The target is the type VI secretion system tube protein Hcp from Marinihelvus fidelis.

Target sequence: MAGLTGEAEMSNTARRTIATAAIVAAGASLPVDADAAAYLKLGDIKGESQHKVYKDHIEVLTWSWGVAKPVDVGSKKTGRSTAPCKMATLEMNKLMGVSSVPIVRAVAVGDLLPDATLILTNETAEGPMEYYKFDMRDVFVSDYAVSGSDDSVPTETFTLNFLEVDIEYTITKNTGETTQGPRFMIPSETCQQ

Starting binder sequence: DDPLEEIFRLYRELVRAMRDGTPAEREAAERRLERALEESGLPFELIVGDPENPYVFVRIRAR

The two are predicted to dock like this:
């Protein structure tokens, strides 16, 4: 009665065909690890970057910016805020380097720099891909801070105030072609810092 | 020669003194940095930790 159970068997097959192609494709086609990086051109101040495209730009580790319109929660019947829009200053973090003294000097002197540009990139096998750009006009550095606690390179923050910003997004297609995405300019009359 | 470069040198000296210095060396380094900051004429903050939290923070603002 049980004599027919021993059947089963196993034959594994096709492993070579699949494994060969999959191994090569998997090993060679691991996703390109695009490192997001931010580079700042701040007037004529030389930064730390040795990147081929962004040489002498300031290397920005983190940045923060925003715009908001305060909500009047006490005016339930109107439902709309009449408060003016507020635009944050651009706050940035970097490691202490060759740009540090010139940045503090810009604070000390109160220089009005005609322009600054913050460029957000992803590194790809084909070079840097810019995807976001903040073009600022009539810029000054209003705040600088440094903090450190050991032998590591201190970190610094600094703050840009500006009259206008033009924000540009760039779309990169699979072919490497780029198209200009949305562009938006914020004049100081519309939103205040 | 450059007052701002001197501030940066004194900042790093204070960081070293917080790590490796005696209490007297730390205090002297702090006074030197504070004097250099005062001489800049700019609004500033200087916050110095302690041996258990040995950080040094400096902020400089435009007038």
């Amino acid at each position: 009665m049980a004599g027919l159970t021993g059947e089963a068997e196993m034959s594994n097959t096709a492993r070579r065909t699949i494994a060969t192609a999959a191994i090569v494709a998997a090993g060679a086609s691991l996703p390109v690890d695009a490192d997001a990086a931010a580079y700042l051109k701040l007037g004529d101040i030389k930064g730390e970057s040795q990147h081929k495209v962004y040489k002498d730009h300031i290397e920005v580790l983190t940045w923060s910016w925003g715009v908001a319109k305060p909500v009047d929660v006490g005016s339930k019947k109107t439902g709309r805020s009449t408060a003016p829009c507020k635009m944050a200053t651009l706050e940035m973090n970097k490691l202490m380097g060759v740009s540090s003294v010139p940045i503090v000097r810009a604070v000390a002197v109160g220089d009005l720099l005609p322009d600054a540009t913050l460029i957000l990139t992803n590194e790809t096998a084909e070079g840097p891909m810019e995807y976001y750009k903040f073009d600022m006009r009539d810029v000054f550095v209003s705040d600088y801070a440094v903090s450190g606690s050991d032998d590591s390179v201190p970190t610094e923050t600094f703050t840009l105030n500006f009259l206008e910003v033009d924000i540009e997004y760039t779309i990169t297609k699979n072919t490497g072609e780029t198209t200009q995405g949305p562009r938006f300019m914020i004049p100081s009359e519309t939103c205040q810092q | 020669d450059d007052p701002l470069e001197e501030i940066f040198r004194l900042y790093r000296e204070l960081v070293r003194a917080m790590r490796d210095g005696t209490p007297a060396e730390r205090e002297a380094a702090e006074r030197r940095l504070e004097r250099a900051l005062e001489e800049s004429g700019l609004p500033f903050e200087l916050i110095v930790g302690d041996p258990e939290n040995p950080y040094v923070f400096v902020r400089i603002r435009a007038r």

Every structure and outcome here reflects how a prediction model sees the interface, and none is a laboratory measurement.

What does p.Ile60Ser do, given that the binder's Ile60 packs against target Val104 and pairs its backbone with target Tyr144? Predicted affinity falls sharply, and the mutant cannot be placed reliably. Serine can make the same backbone bond, so the likely loss is hydrophobic bulk.

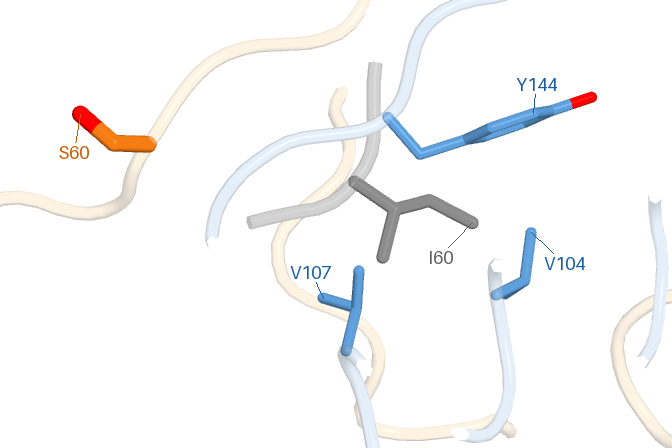
p.Ile60Ser (old side chain gray, new orange) is overlaid on the baseline pose near target Val104, Val107 and Tyr144 (blue). Dashes in these pictures mark polar contacts in a single prediction; the description keeps to bonds found in a majority of the models.

What about a larger residue there, p.Ile60Phe, together with p.Tyr55Gly, where the binder's tyrosine grazes target Gly148 and Ser149? The predicted loss is large, with no dependable pose. The ring may crowd the site or glycine may loosen the loop.

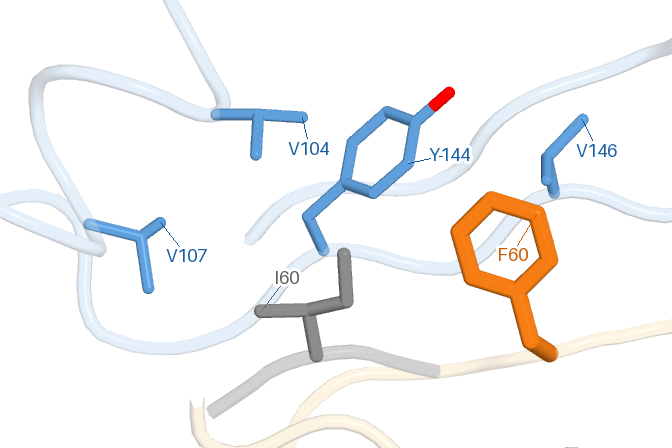
p.Ile60Phe is overlaid on the baseline pose beside target Val104, Tyr144 and Val146.

How does the binder take p.Leu42Tyr with p.Val58Ala? Leu42 rests on target Ala108, and Val58 pairs backbones with target Val146. The modelled interaction gets much weaker and the docking becomes uncertain. Alanine favors strands less than valine does, but either mutation could be responsible.

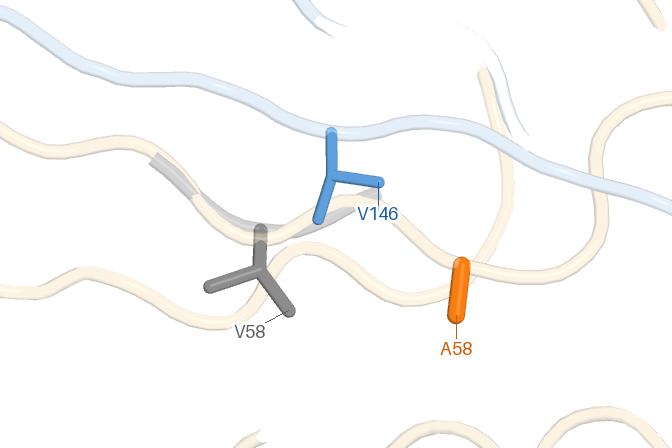
p.Val58Ala is overlaid on the baseline pose next to target Val146.

Can p.Ala62Pro replace a loop alanine that packs on target Ser142 and bonds to its backbone? It is predicted to boost binding and becomes the baseline. The pose shifts, and Pro62 touches both Ser142 and target Val107. The binder's Ile60 gains packing on target Tyr144, while its Arg59 stops packing on target Asp143 but keeps their salt bridge. The added nonpolar contact seems to outweigh the lost hydrogen bond.

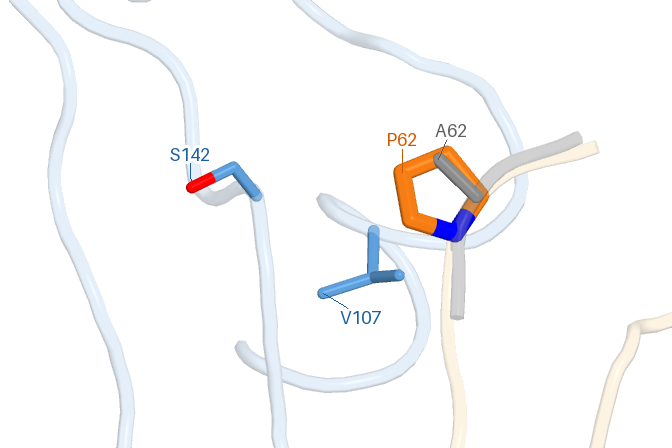
p.Ala62Pro appears with target Val107 and Ser142, the old binder overlaid on the new pose.

What follows from p.Phe57Leu with p.Arg59Tyr? The binder's Phe57 lies against target Ile23, Ala145 and Ser147, and its Arg59 touches Ala145 and pairs with Asp143. Predicted affinity drops steeply, leaving no trustworthy pose. Tyrosine cannot form the salt bridge and leucine covers less surface, so both are suspects.

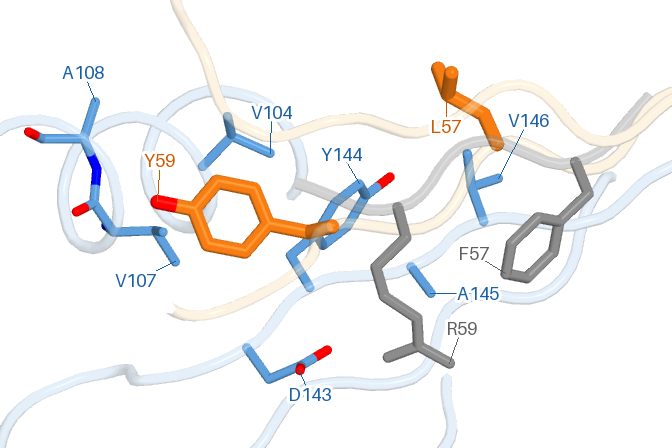
p.Phe57Leu and p.Arg59Tyr are overlaid on the baseline pose near target Asp143, Tyr144 and Ala145.

Does p.Glu30Arg matter, when this glutamate in the binder's second helix has no steady target contact? It brings a large predicted loss and an unresolved pose. The contacts do not explain why.

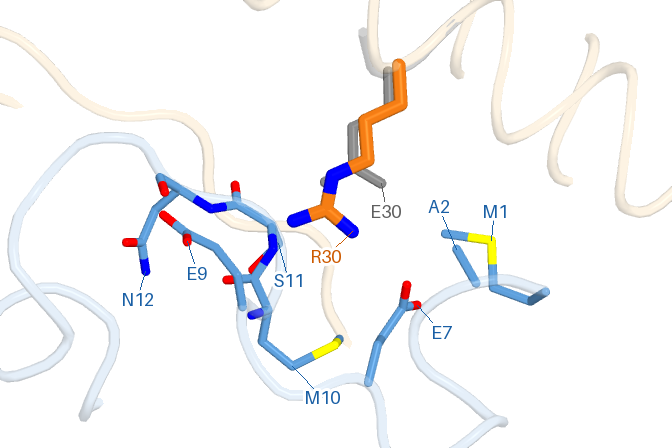
p.Glu30Arg is overlaid on the baseline pose with target Glu7, Glu9 and Met10.

What happens with p.Glu5Gln and p.Phe8Trp in the binder's first helix? Glu5 touches target Val101, while Phe8 nestles among target Met96, Ser100, Val101, Val104 and Tyr144. The pair is predicted to diminish binding greatly, and no convincing complex forms. Tryptophan may be too big, though this mutant cannot separate that from the lost charge.

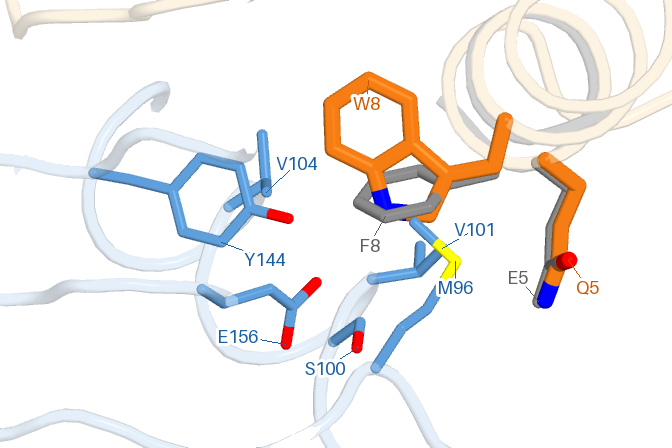
p.Glu5Gln and p.Phe8Trp are shown with target Met96, Val101, Val104 and Tyr144.

How about p.Gly49Leu, at a binder loop position with no lasting target contact, plus p.Phe57Ser, which removes the ring lying on target Ile23, Ala145 and Ser147? The modelled interaction weakens drastically, and its geometry is uncertain. Lost aromatic packing or a strained loop could each account for it.

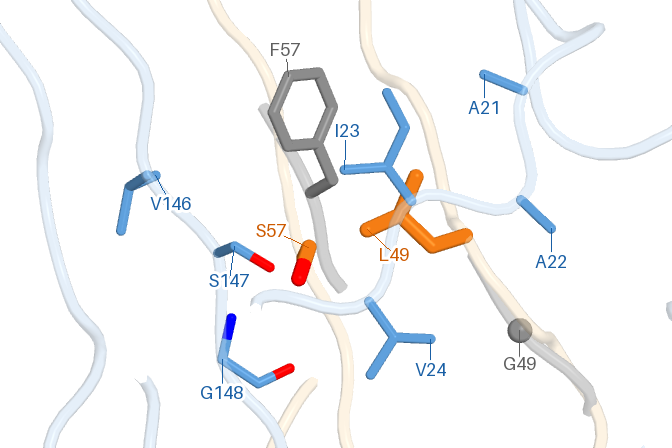
p.Gly49Leu and p.Phe57Ser are overlaid on the baseline pose near target Ile23 and Ser147.

What does one more carbon do in p.Val15Leu, where the binder's valine touches target Ser149? Predicted affinity rises greatly, and this mutant is the new baseline. Leu15 reaches target Gly148 as well as Ser149. It probably fills the space beside the glycine, and leucine also suits a helix better than valine.

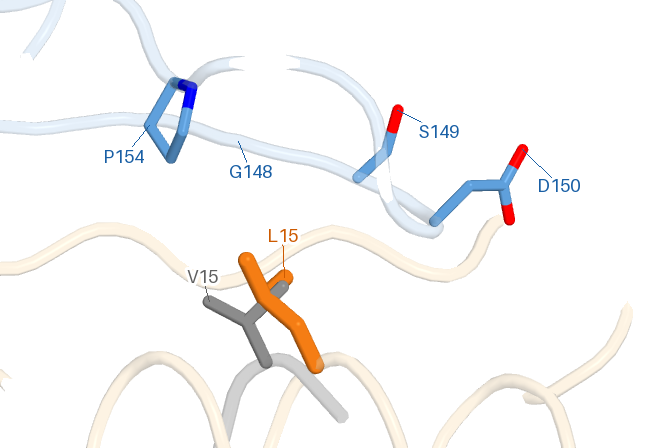
p.Val15Leu is shown with target Gly148, Ser149, Asp150 and Pro154.

Next, what of p.Arg12Tyr, at a binder arginine that only brushes target Met96? The result is a predicted loss. Tyrosine finds no steady partner on the target, and so faint an original contact explains little.

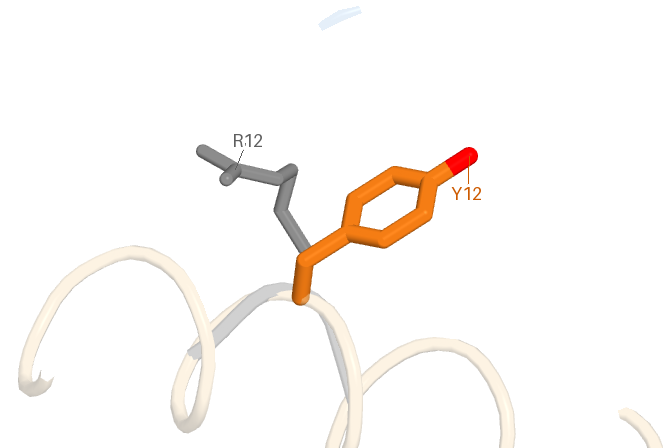
p.Arg12Tyr is shown with the old binder overlaid on the new pose and no target residue near enough to draw.

How does p.Phe8Trp fare alone, in the site formed by target Met96, Ser100, Val101, Val104 and Tyr144? It is predicted to diminish binding severely. Trp8 loses Ser100 while keeping the other contacts, suggesting that the larger ring sits less snugly. This mutation could by itself explain the earlier result with p.Glu5Gln.

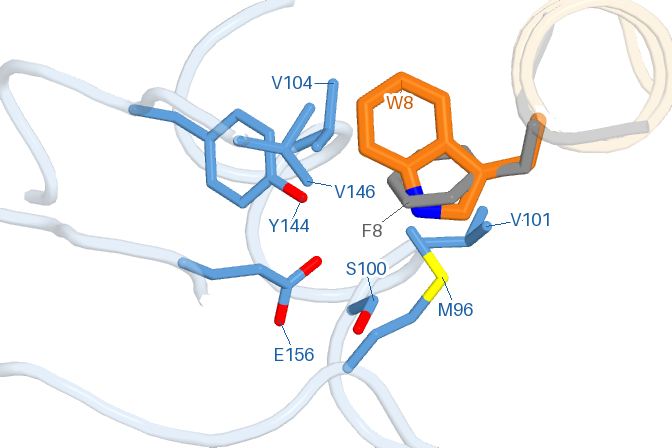
p.Phe8Trp is shown among target Met96, Ser100, Val101, Val104 and Tyr144.

What do two new acids do, p.Ile47Glu and p.Tyr55Glu? The binder's Ile47 skims target Ala19, and its Tyr55 skims target Gly148 and Ser149. The modelled interaction gets stronger, and both mutations join the baseline. Glu47 has no steady target contact, while Glu55 packs on Gly148 and hydrogen-bonds to target Ser147. That bond is a tempting explanation, but neither mutation is isolated.

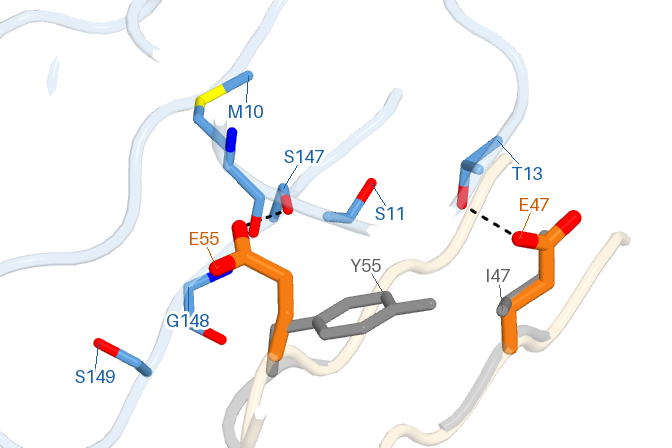
p.Ile47Glu and p.Tyr55Glu appear near target Ser147, Gly148 and Ser149, the old binder overlaid on the new pose.

What comes of p.Val56Pro, where the binder's valine shares a backbone hydrogen bond with target Gly148? Predicted affinity plunges. Pro56 merely grazes target Val146, Ser147 and Gly148. Proline has no amide hydrogen and fits strands poorly, so it probably frays the pairing between the two proteins.

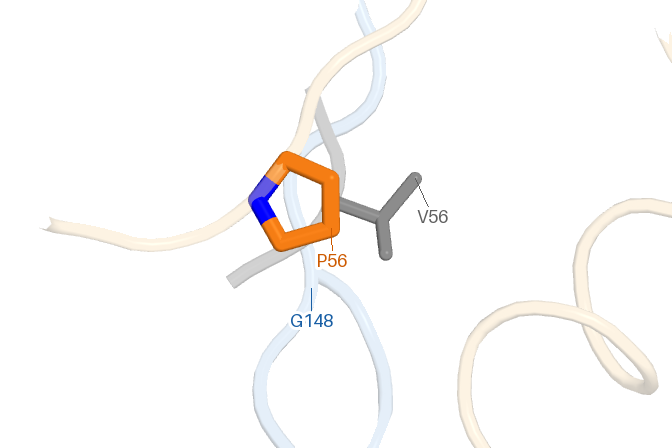
p.Val56Pro is shown beside target Gly148.

What if p.Tyr11Met accompanies p.Leu42Tyr? The binder's Tyr11 packs on target Met96, Val146 and Pro154 and hydrogen-bonds to the Gly148 backbone, while its Leu42 touches target Ala108. The pair gives a predicted loss. Met11 keeps only Val146, Tyr42 still meets Ala108, and the binder's Pro62 loses target Val107. Position 11 gives up most and is the likelier cause.

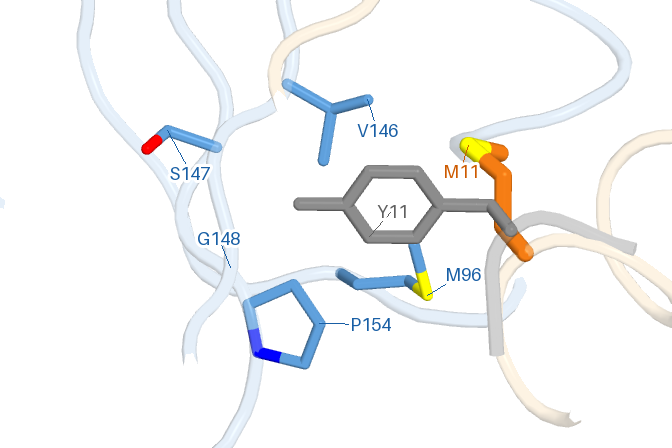
p.Tyr11Met is shown with target Met96, Val146, Gly148 and Pro154.

Does p.Val56Pro, at the backbone link to target Gly148, behave differently alongside p.Arg63Ala, which shortens a binder residue barely reaching target Ala108? The modelled interaction again gets far weaker. Pro56 only brushes Gly148 and Ser149, Ala63 has no steady contact, and the binder's Arg61 loses its salt bridge to target Asp143. The proline is probably sufficient cause.

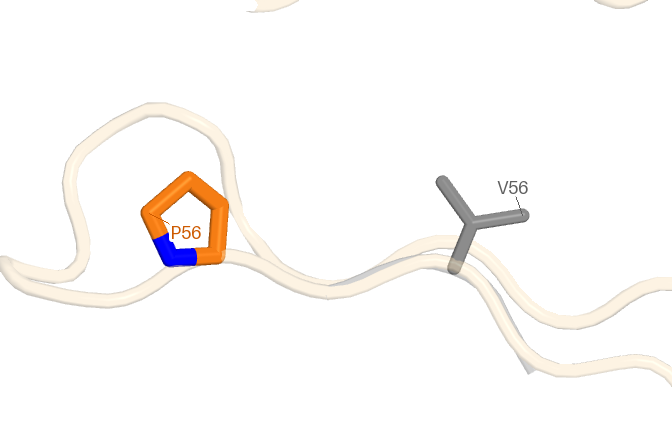
p.Val56Pro is shown with the old binder overlaid on the new pose and no target residue within drawing range.

How much do the binder's Glu55 contacts, a hydrogen bond to target Ser147 and packing on Gly148, count when tested by p.Glu55Ala? Predicted binding is essentially unchanged, and the baseline keeps glutamate. Ala55 hardly touches Gly148 and Ser149, so the bond looks dispensable. The earlier gain may instead have come from removing Tyr55 or from p.Ile47Glu.

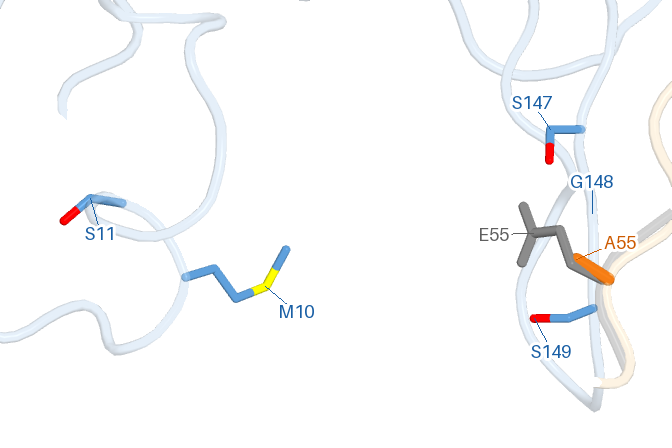
p.Glu55Ala is shown with target Ser147, Gly148 and Ser149.

And p.Phe44Leu, at a binder strand position without steady target contact, combined with p.Val56Pro at the backbone bond to target Gly148? The predicted loss is large, and no reliable pose emerges. Disrupted strand pairing is again the likely reason, and leucine's share is unknown.

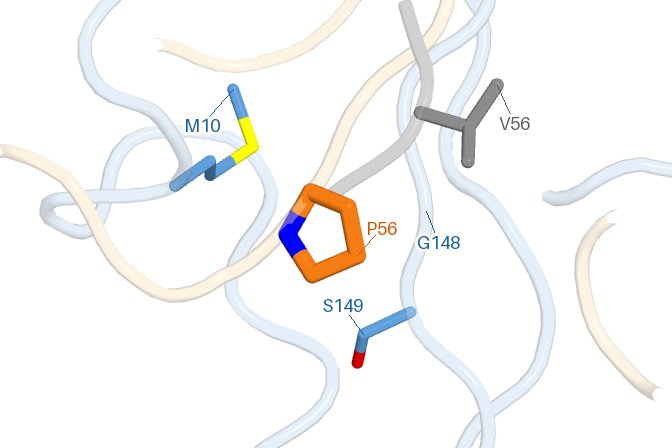
p.Val56Pro is overlaid on the baseline pose near target Gly148 and Ser149.

What does p.Tyr11Met do alone, replacing the binder ring that touches target Met96, Val146 and Pro154 and bonds to Gly148? Predicted affinity falls heavily. Met11 retains only Val146, and the binder's Ile60 loses its packing on target Tyr144. Methionine apparently replaces neither the ring nor its hydroxyl. The loss was milder with p.Leu42Tyr present, for reasons the contacts leave unclear.

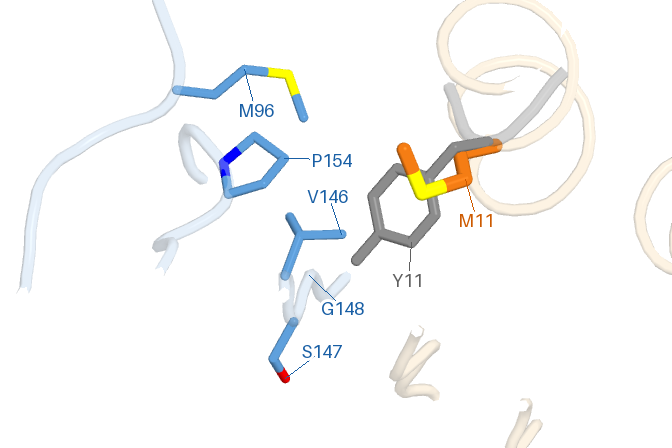
p.Tyr11Met is shown alone near target Met96, Val146, Gly148 and Pro154.

The best design carries p.Val15Leu, p.Ile47Glu, p.Tyr55Glu and p.Ala62Pro. Its interface is confidently modelled, and it is predicted to bind far better than the starting binder.

Final binder sequence: DDPLEEIFRLYRELLRAMRDGTPAEREAAERRLERALEESGLPFELEVGDPENPEVFVRIRPR

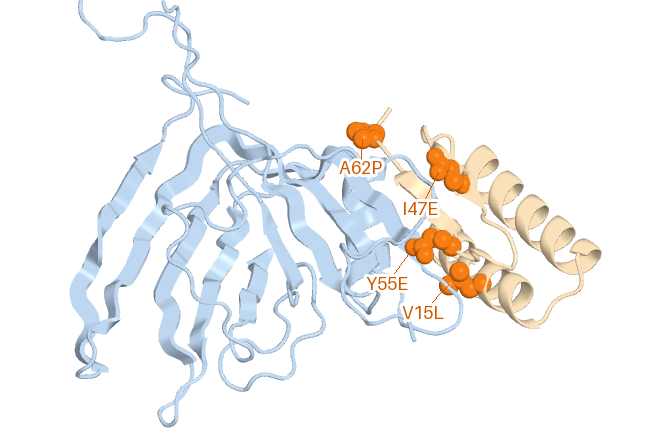
The final complex shows the target in pale blue, the binder in pale orange and the changed side chains as orange spheres.

So what does this target want? The predictions favor a binder strand whose residues 56, 58 and 60 pair backbones with target Gly148, Val146 and Tyr144, with isoleucine at 60 covering target Val104. Beside it they favor a helix offering phenylalanine at 8 to the hydrophobic patch around target Met96, Val101 and Val104, tyrosine at 11 to pack and bond to Gly148, and leucine at 15 against Gly148 and Ser149. Proline suits binder position 62, beyond the strand, while 55 accepts glutamate or alanine. The binder's Phe57 on target Ala145, and its Arg59 and Arg61 facing target Asp143, seem worth keeping, though none is tested alone.

The predictions disfavor proline at binder position 56, serine at 60, tryptophan at 8 and methionine at 11. They also disfavor tyrosine at 12 and arginine at 30, a reminder that positions with little or no target contact can still matter.